# Binder mutations against a KfrA DNA-binding domain

The site on this target, a KfrA N-terminal DNA-binding domain-containing protein from Betaproteobacteria, posed a mixed chemical problem. Its helical surface set tryptophan and aliphatic side chains among acidic and basic ones, so a binder had to cover nonpolar patches while accommodating both charges.

Target sequence: MSSTSETAEERFRQAFERLRDGHPRLLPRGTVVSQNNVAREAGADPSALKKSRYPVLVREIQTWVEIHDQLREVKAERQRRRRERETLESKVKRLTMERDSAQSKLENAHRAVLELLQENALLRVQVDELQPPPTPLRR

Starting 81-residue minibinder: SKAFEEMKLYMRIFIELIDPMKLDDEDIEEIAKILLKKFSKNVSKKELYLTLEDAEKKLKKKGNYNAYKIIKKEFMKVINS

All structures and effects reported here came from computer prediction, not measurement. Each design was made from, and compared with, the best one so far, called the reference. Mutations always refer to the binder.

## Y10H/Y68F

Tyr10, in binder helix 1, lay against target Thr63 and Ile67 and hydrogen-bonded to Gln70; Tyr68, in helix 4, had no steady contact. Predicted binding was about the same. His10 kept the packing without the hydrogen bond, suggesting that the bond mattered little, and Phe68 stayed off the target.

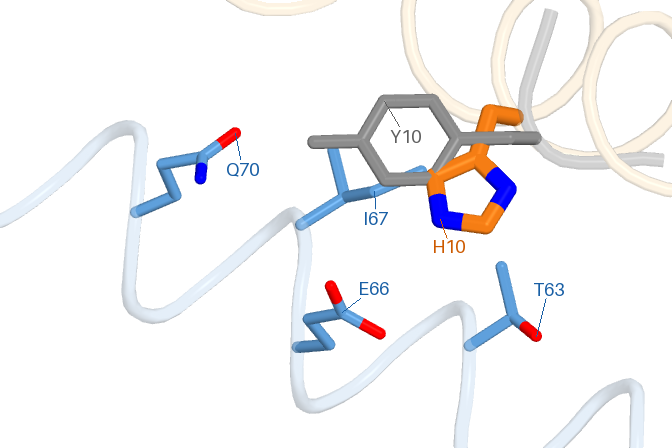
Y10H beside target Thr63, Glu66, Ile67 and Gln70, with the old side chain gray, the new one orange and target residues blue. Dashes in these pictures mark polar contacts in a single prediction; a bond that most other predictions lack is treated as absent in the text.

## E6Q/R12K/E30W

In helix 1, Glu6 grazed target Arg59 and Arg12 formed a salt bridge with Glu60, while Glu30 in helix 2 rested on Val74. The mutations left predicted stability essentially unchanged. Gln6 and Lys12 made no steady contact, and Trp30 still met Val74. The salt bridge may have been dispensable, although opposing effects could have cancelled.

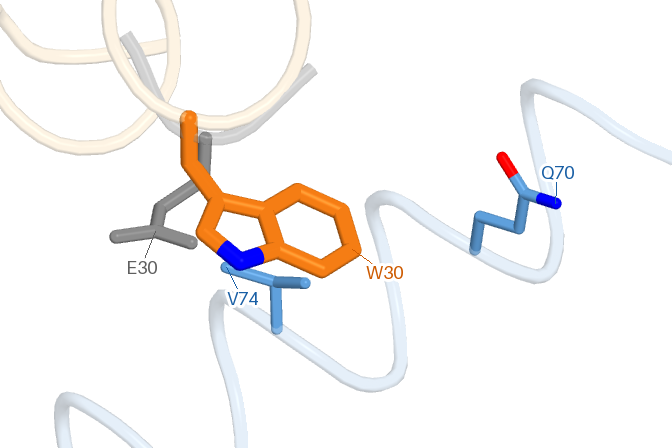
E30W with target Gln70 and Val74.

## I13R/L23F

Ile13, in helix 1, nestled among target Glu60, Thr63, Trp64 and Ile67, and the binder's loop residue Leu23 touched Leu71. This design was a far poorer predicted binder. Phe23 reached target Leu71 and Lys75. Arg13 retained Trp64 and Ile67 but approached the target's Arg20, and neighbouring binder residues lost packing. Charge repulsion was a plausible cause, though neither mutation was tested alone.

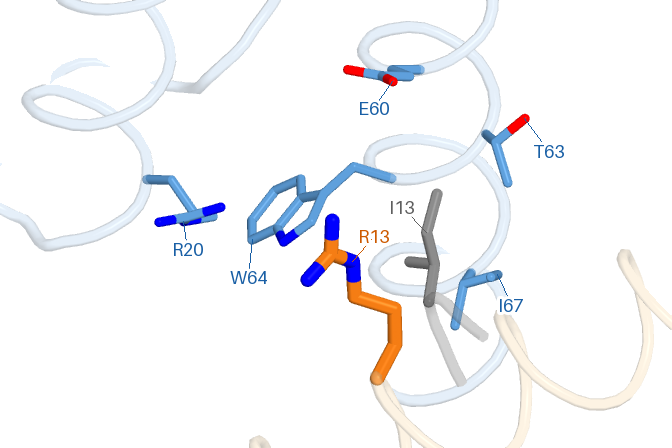
I13R among target Arg20, Glu60, Thr63, Trp64 and Ile67.

## Y10F

This mutation removed only the hydroxyl from Tyr10, which contacted target Thr63, Ile67 and Gln70. Predicted binding held level, and the starting design remained the reference. Phe10 still covered Thr63 and Ile67, stronger evidence that the hydrogen bond to Gln70 was expendable.

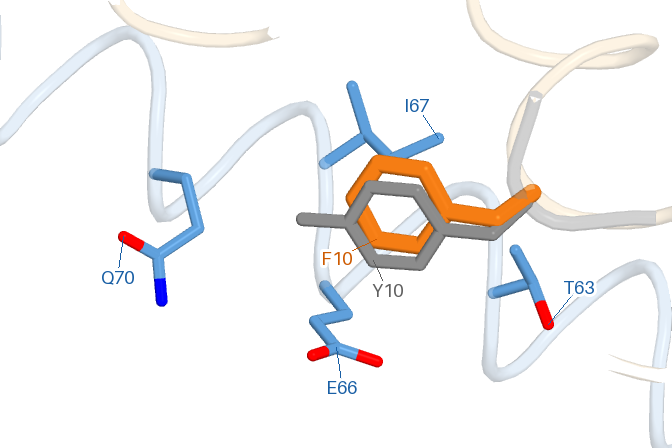
Y10F near target Thr63, Glu66, Ile67 and Gln70.

## P20I

Pro20, late in helix 1, had no lasting contact with the target. Isoleucine there was predicted to stabilize the complex, and this design became the reference. Ile20 leaned on the target's Arg20, whose methylene groups offer nonpolar surface despite the charged tip. That added contact probably helped, and replacing proline may also have favored the helix.

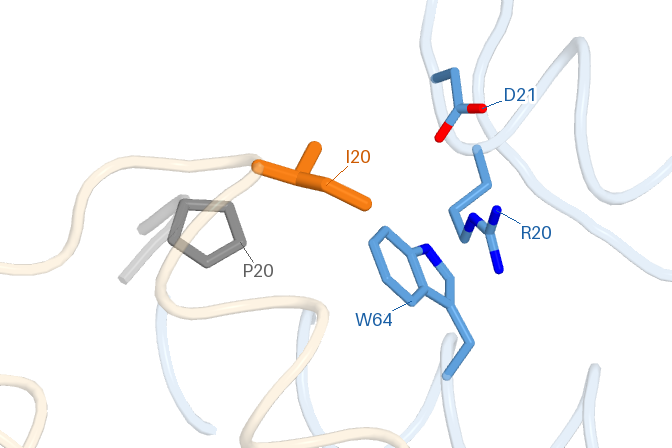
P20I with target Arg20, Asp21 and Trp64.

## L9N/E26D

Leu9, in helix 1, lay across target Arg59, Glu60 and Thr63; Glu26, in helix 2, packed and paired its charge with Arg78. Predicted binding became much weaker. Asn9 traded its packing for a hydrogen bond to Thr63, and the shorter Asp26 scarcely reached Arg78. Either loss could have been responsible.

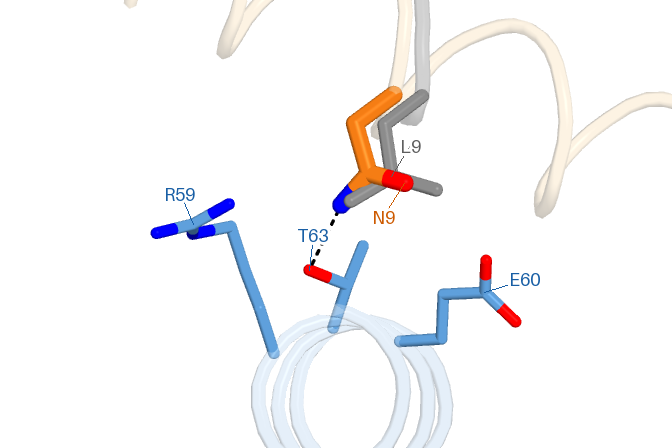
L9N beside target Arg59, Glu60 and Thr63.

## Y10L/I31L

Tyr10 contacted target Thr63, Ile67 and Gln70, while Ile31 in helix 2 sat against Gln70 and Leu71. The two leucines were predicted to destabilize the complex severely. The binder could not be placed reliably, so no contacts were available to explain why such nonpolar replacements fared so poorly.

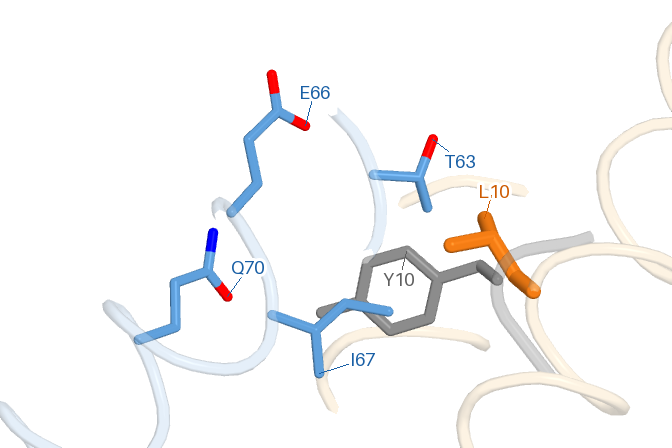
Y10L with target Thr63, Glu66, Ile67 and Gln70.

## Y10K/I31Y

The same two residues, Tyr10 over target Thr63 and Ile67 and Ile31 over Gln70 and Leu71, became lysine and tyrosine. The result was a comparable predicted binder and was not carried forward. Lys10 preserved the packing and added a salt bridge to target Glu66. Tyr31 added Ile67 and a hydrogen bond to Gln70, but binder Asp27 lost its hold on Leu71 and Lys75, perhaps offsetting the gains. Position 10 apparently did not require a ring.

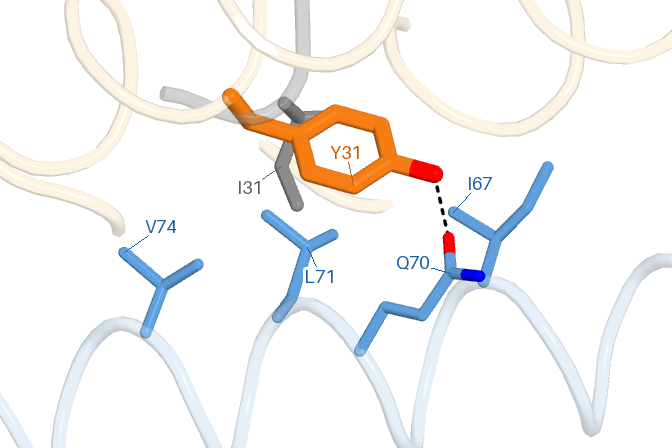
I31Y among target Ile67, Gln70, Leu71 and Val74.

## E6R

In the reference, Glu6 formed a salt bridge with target Arg59. Reversing its charge made no appreciable difference to predicted binding. Arg6 had no persistent contact, so this peripheral ion pair probably contributed little.

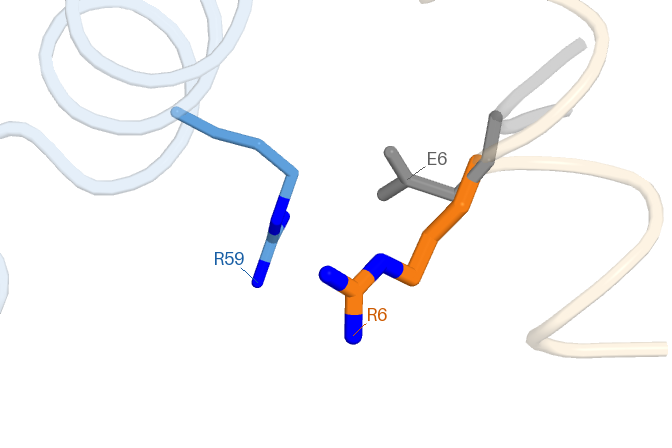
E6R with target Arg59.

## L9Q

Leu9, spanning target Arg59, Glu60 and Thr63, was changed alone to glutamine. Predicted binding weakened sharply. Gln9 retained only Arg59. This isolated position 9 as sensitive, probably because an amide covered the nonpolar parts of these side chains less well than leucine did.

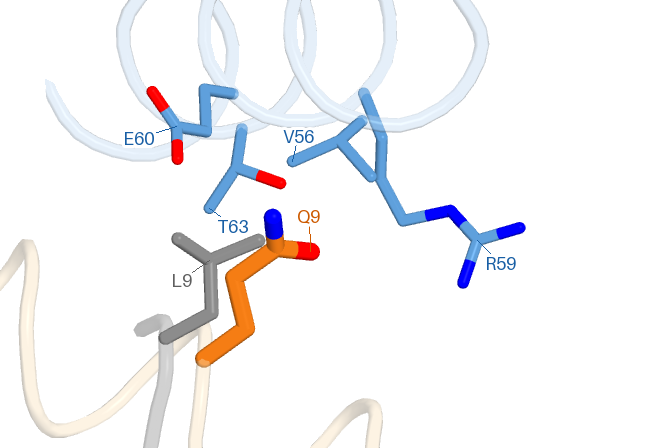
L9Q near target Val56, Arg59, Glu60 and Thr63.

## L9H/F14W/D27W

Leu9 covered target Arg59, Glu60 and Thr63, and Phe14, also in helix 1, only brushed Ile67. Asp27, in helix 2, touched Leu71 and formed salt bridges with Lys75 and Arg78. The triple mutant was a much poorer predicted binder, with no dependable placement on the target. Added bulk and the loss of an acid were both possible causes.

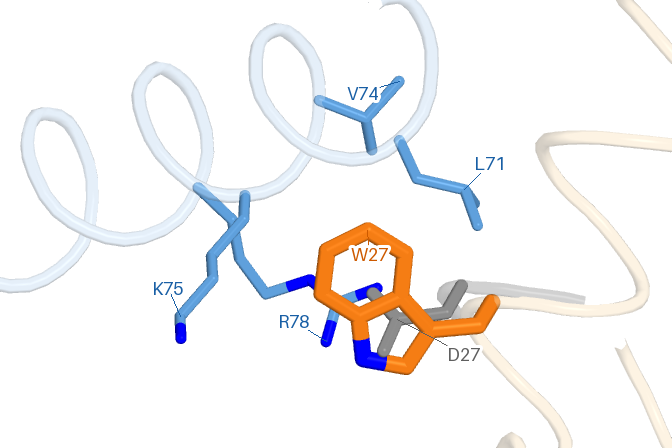
D27W beside target Leu71, Val74, Lys75 and Arg78.

## L9Y/D27N

These mutations replaced Leu9, on target Arg59, Glu60 and Thr63, and neutralized Asp27, the partner of Lys75 and Arg78. They were predicted to destabilize the complex greatly, and the binding geometry was uncertain. Tyrosine may have fitted poorly where leucine sat, and asparagine could not form salt bridges, but the two effects were inseparable.

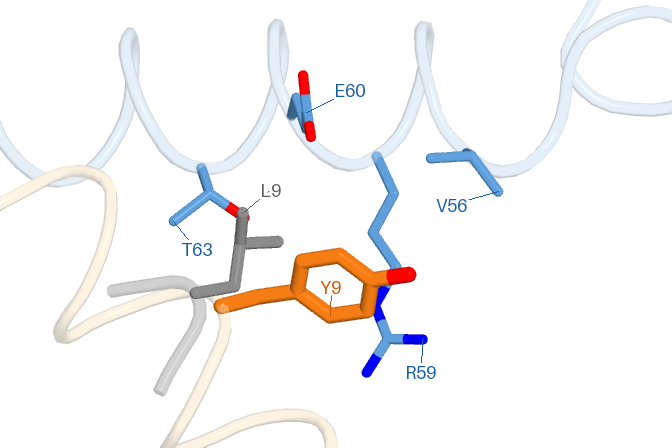
L9Y with target Val56, Arg59, Glu60 and Thr63.

## D27K/E30F

Both acids lay in helix 2, Asp27 by target Leu71, Lys75 and Arg78, and Glu30 on Val74. Predicted binding was far weaker, and no trustworthy arrangement emerged. Since position 30 had earlier accepted tryptophan, the likelier cause was a lysine facing two positive target residues.

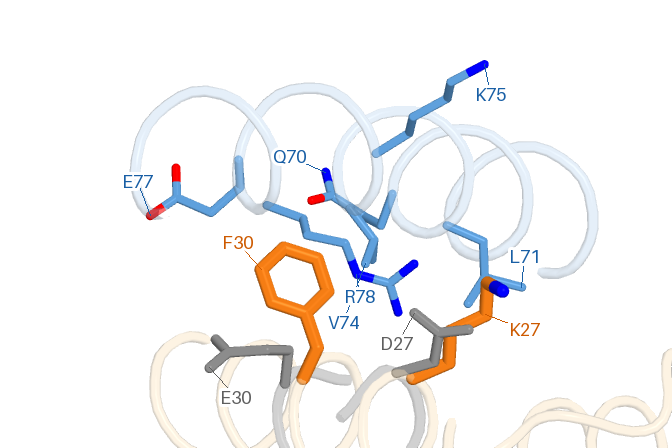
D27K/E30F near target Gln70, Leu71, Val74, Lys75, Glu77 and Arg78.

## D27E/E30A

Here Asp27, the partner of target Lys75 and Arg78, was lengthened, and Glu30, over Val74, was shortened. This design was a better predicted binder and became the reference, keeping P20I. Glu27 lay along target Leu71, Lys75 and Arg78 and retained the salt bridge to Arg78; Ala30 still touched Val74. The extra methylene may have improved packing while preserving charge, though the alanine could also have helped by favoring the helix.

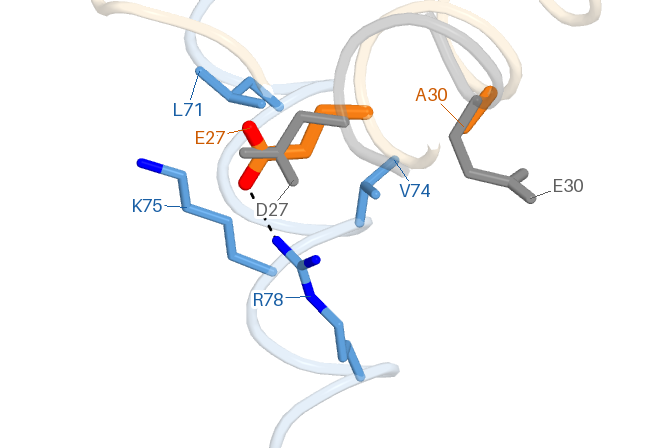
D27E/E30A with target Leu71, Val74, Lys75 and Arg78.

## L17M/I31L/K58R

Leu17, in helix 1, contacted target Trp64, Ile67 and His68, and Ile31 met Gln70 and Leu71. Lys58, in helix 3, had no steady partner. Predicted binding grew stronger, and all three mutations entered the reference. Met17 kept the same partners, Leu31 additionally reached Ile67, and Arg58 remained off the target. A closer nonpolar fit was a reasonable explanation, though no single mutation could be credited. Leu31's acceptance here also cast suspicion on Y10L in the earlier pair.

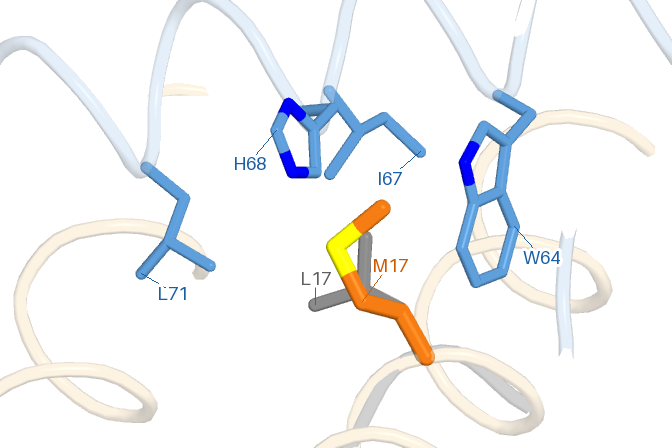
L17M among target Trp64, Ile67, His68 and Leu71.

## I20W/M21R/L31R

Binder Ile20 touched target Arg20 and Trp64, neighbouring Met21 covered Trp64, His68 and Leu71, and Leu31 met Ile67, Gln70 and Leu71. Together these mutations were predicted to destabilize the complex substantially. Arg31 retained some packing and hydrogen-bonded to Gln70, but Trp20 and Arg21 lost steady contact, and binder Met17 stopped packing against Trp64, Ile67 and His68. The added bulk and charge probably disrupted the nonpolar cluster.

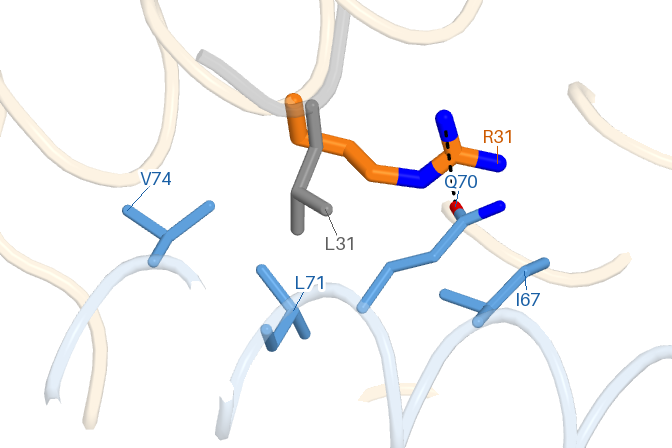
L31R beside target Ile67, Gln70, Leu71 and Val74.

## L17M/P20I/D27E/E30A/I31L/K58R

The best design overall carried these six mutations. It was a far better predicted binder than the starting design, with a confidently modelled interface.

Final sequence: SKAFEEMKLYMRIFIEMIDIMKLDDEEIEALAKILLKKFSKNVSKKELYLTLEDAEKRLKKKGNYNAYKIIKKEFMKVINS

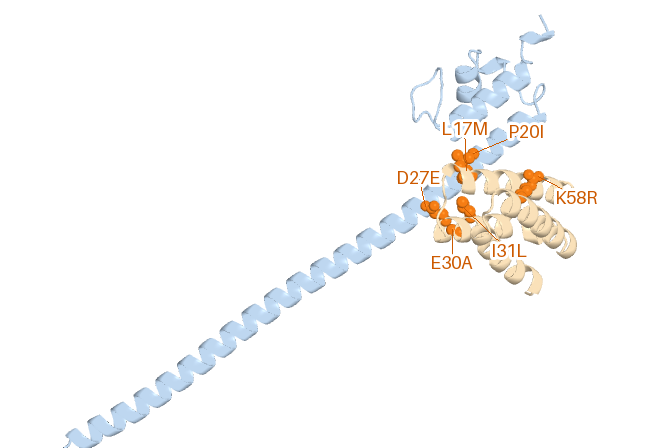
The whole final complex, with the target pale blue, the binder pale orange and side chains that differ from the start as orange spheres.

The predictions favored nonpolar coverage of target Trp64, Ile67, His68 and Leu71, supplied by binder Ile13, Met17, Met21 and Leu31, with Ile20 extending it to target Arg20. Binder position 9, by target Arg59, did best as leucine: every design that replaced it was much poorer in prediction. Position 10 accepted an aromatic ring or lysine over target Thr63 and Ile67, while leucine was suspect.

At the basic end of the site, the predictions favored glutamates at binder positions 26 and 27, long enough to pack and pair with target Arg78. Alanine sufficed at position 30 over target Val74, and the salt bridges from binder positions 6 and 12 appeared optional. The predictions argued against polar or aromatic replacements for Leu9, arginine in the nonpolar cluster, shortening Glu26 and losing the acid at position 27, although most of these warnings came from combined mutations.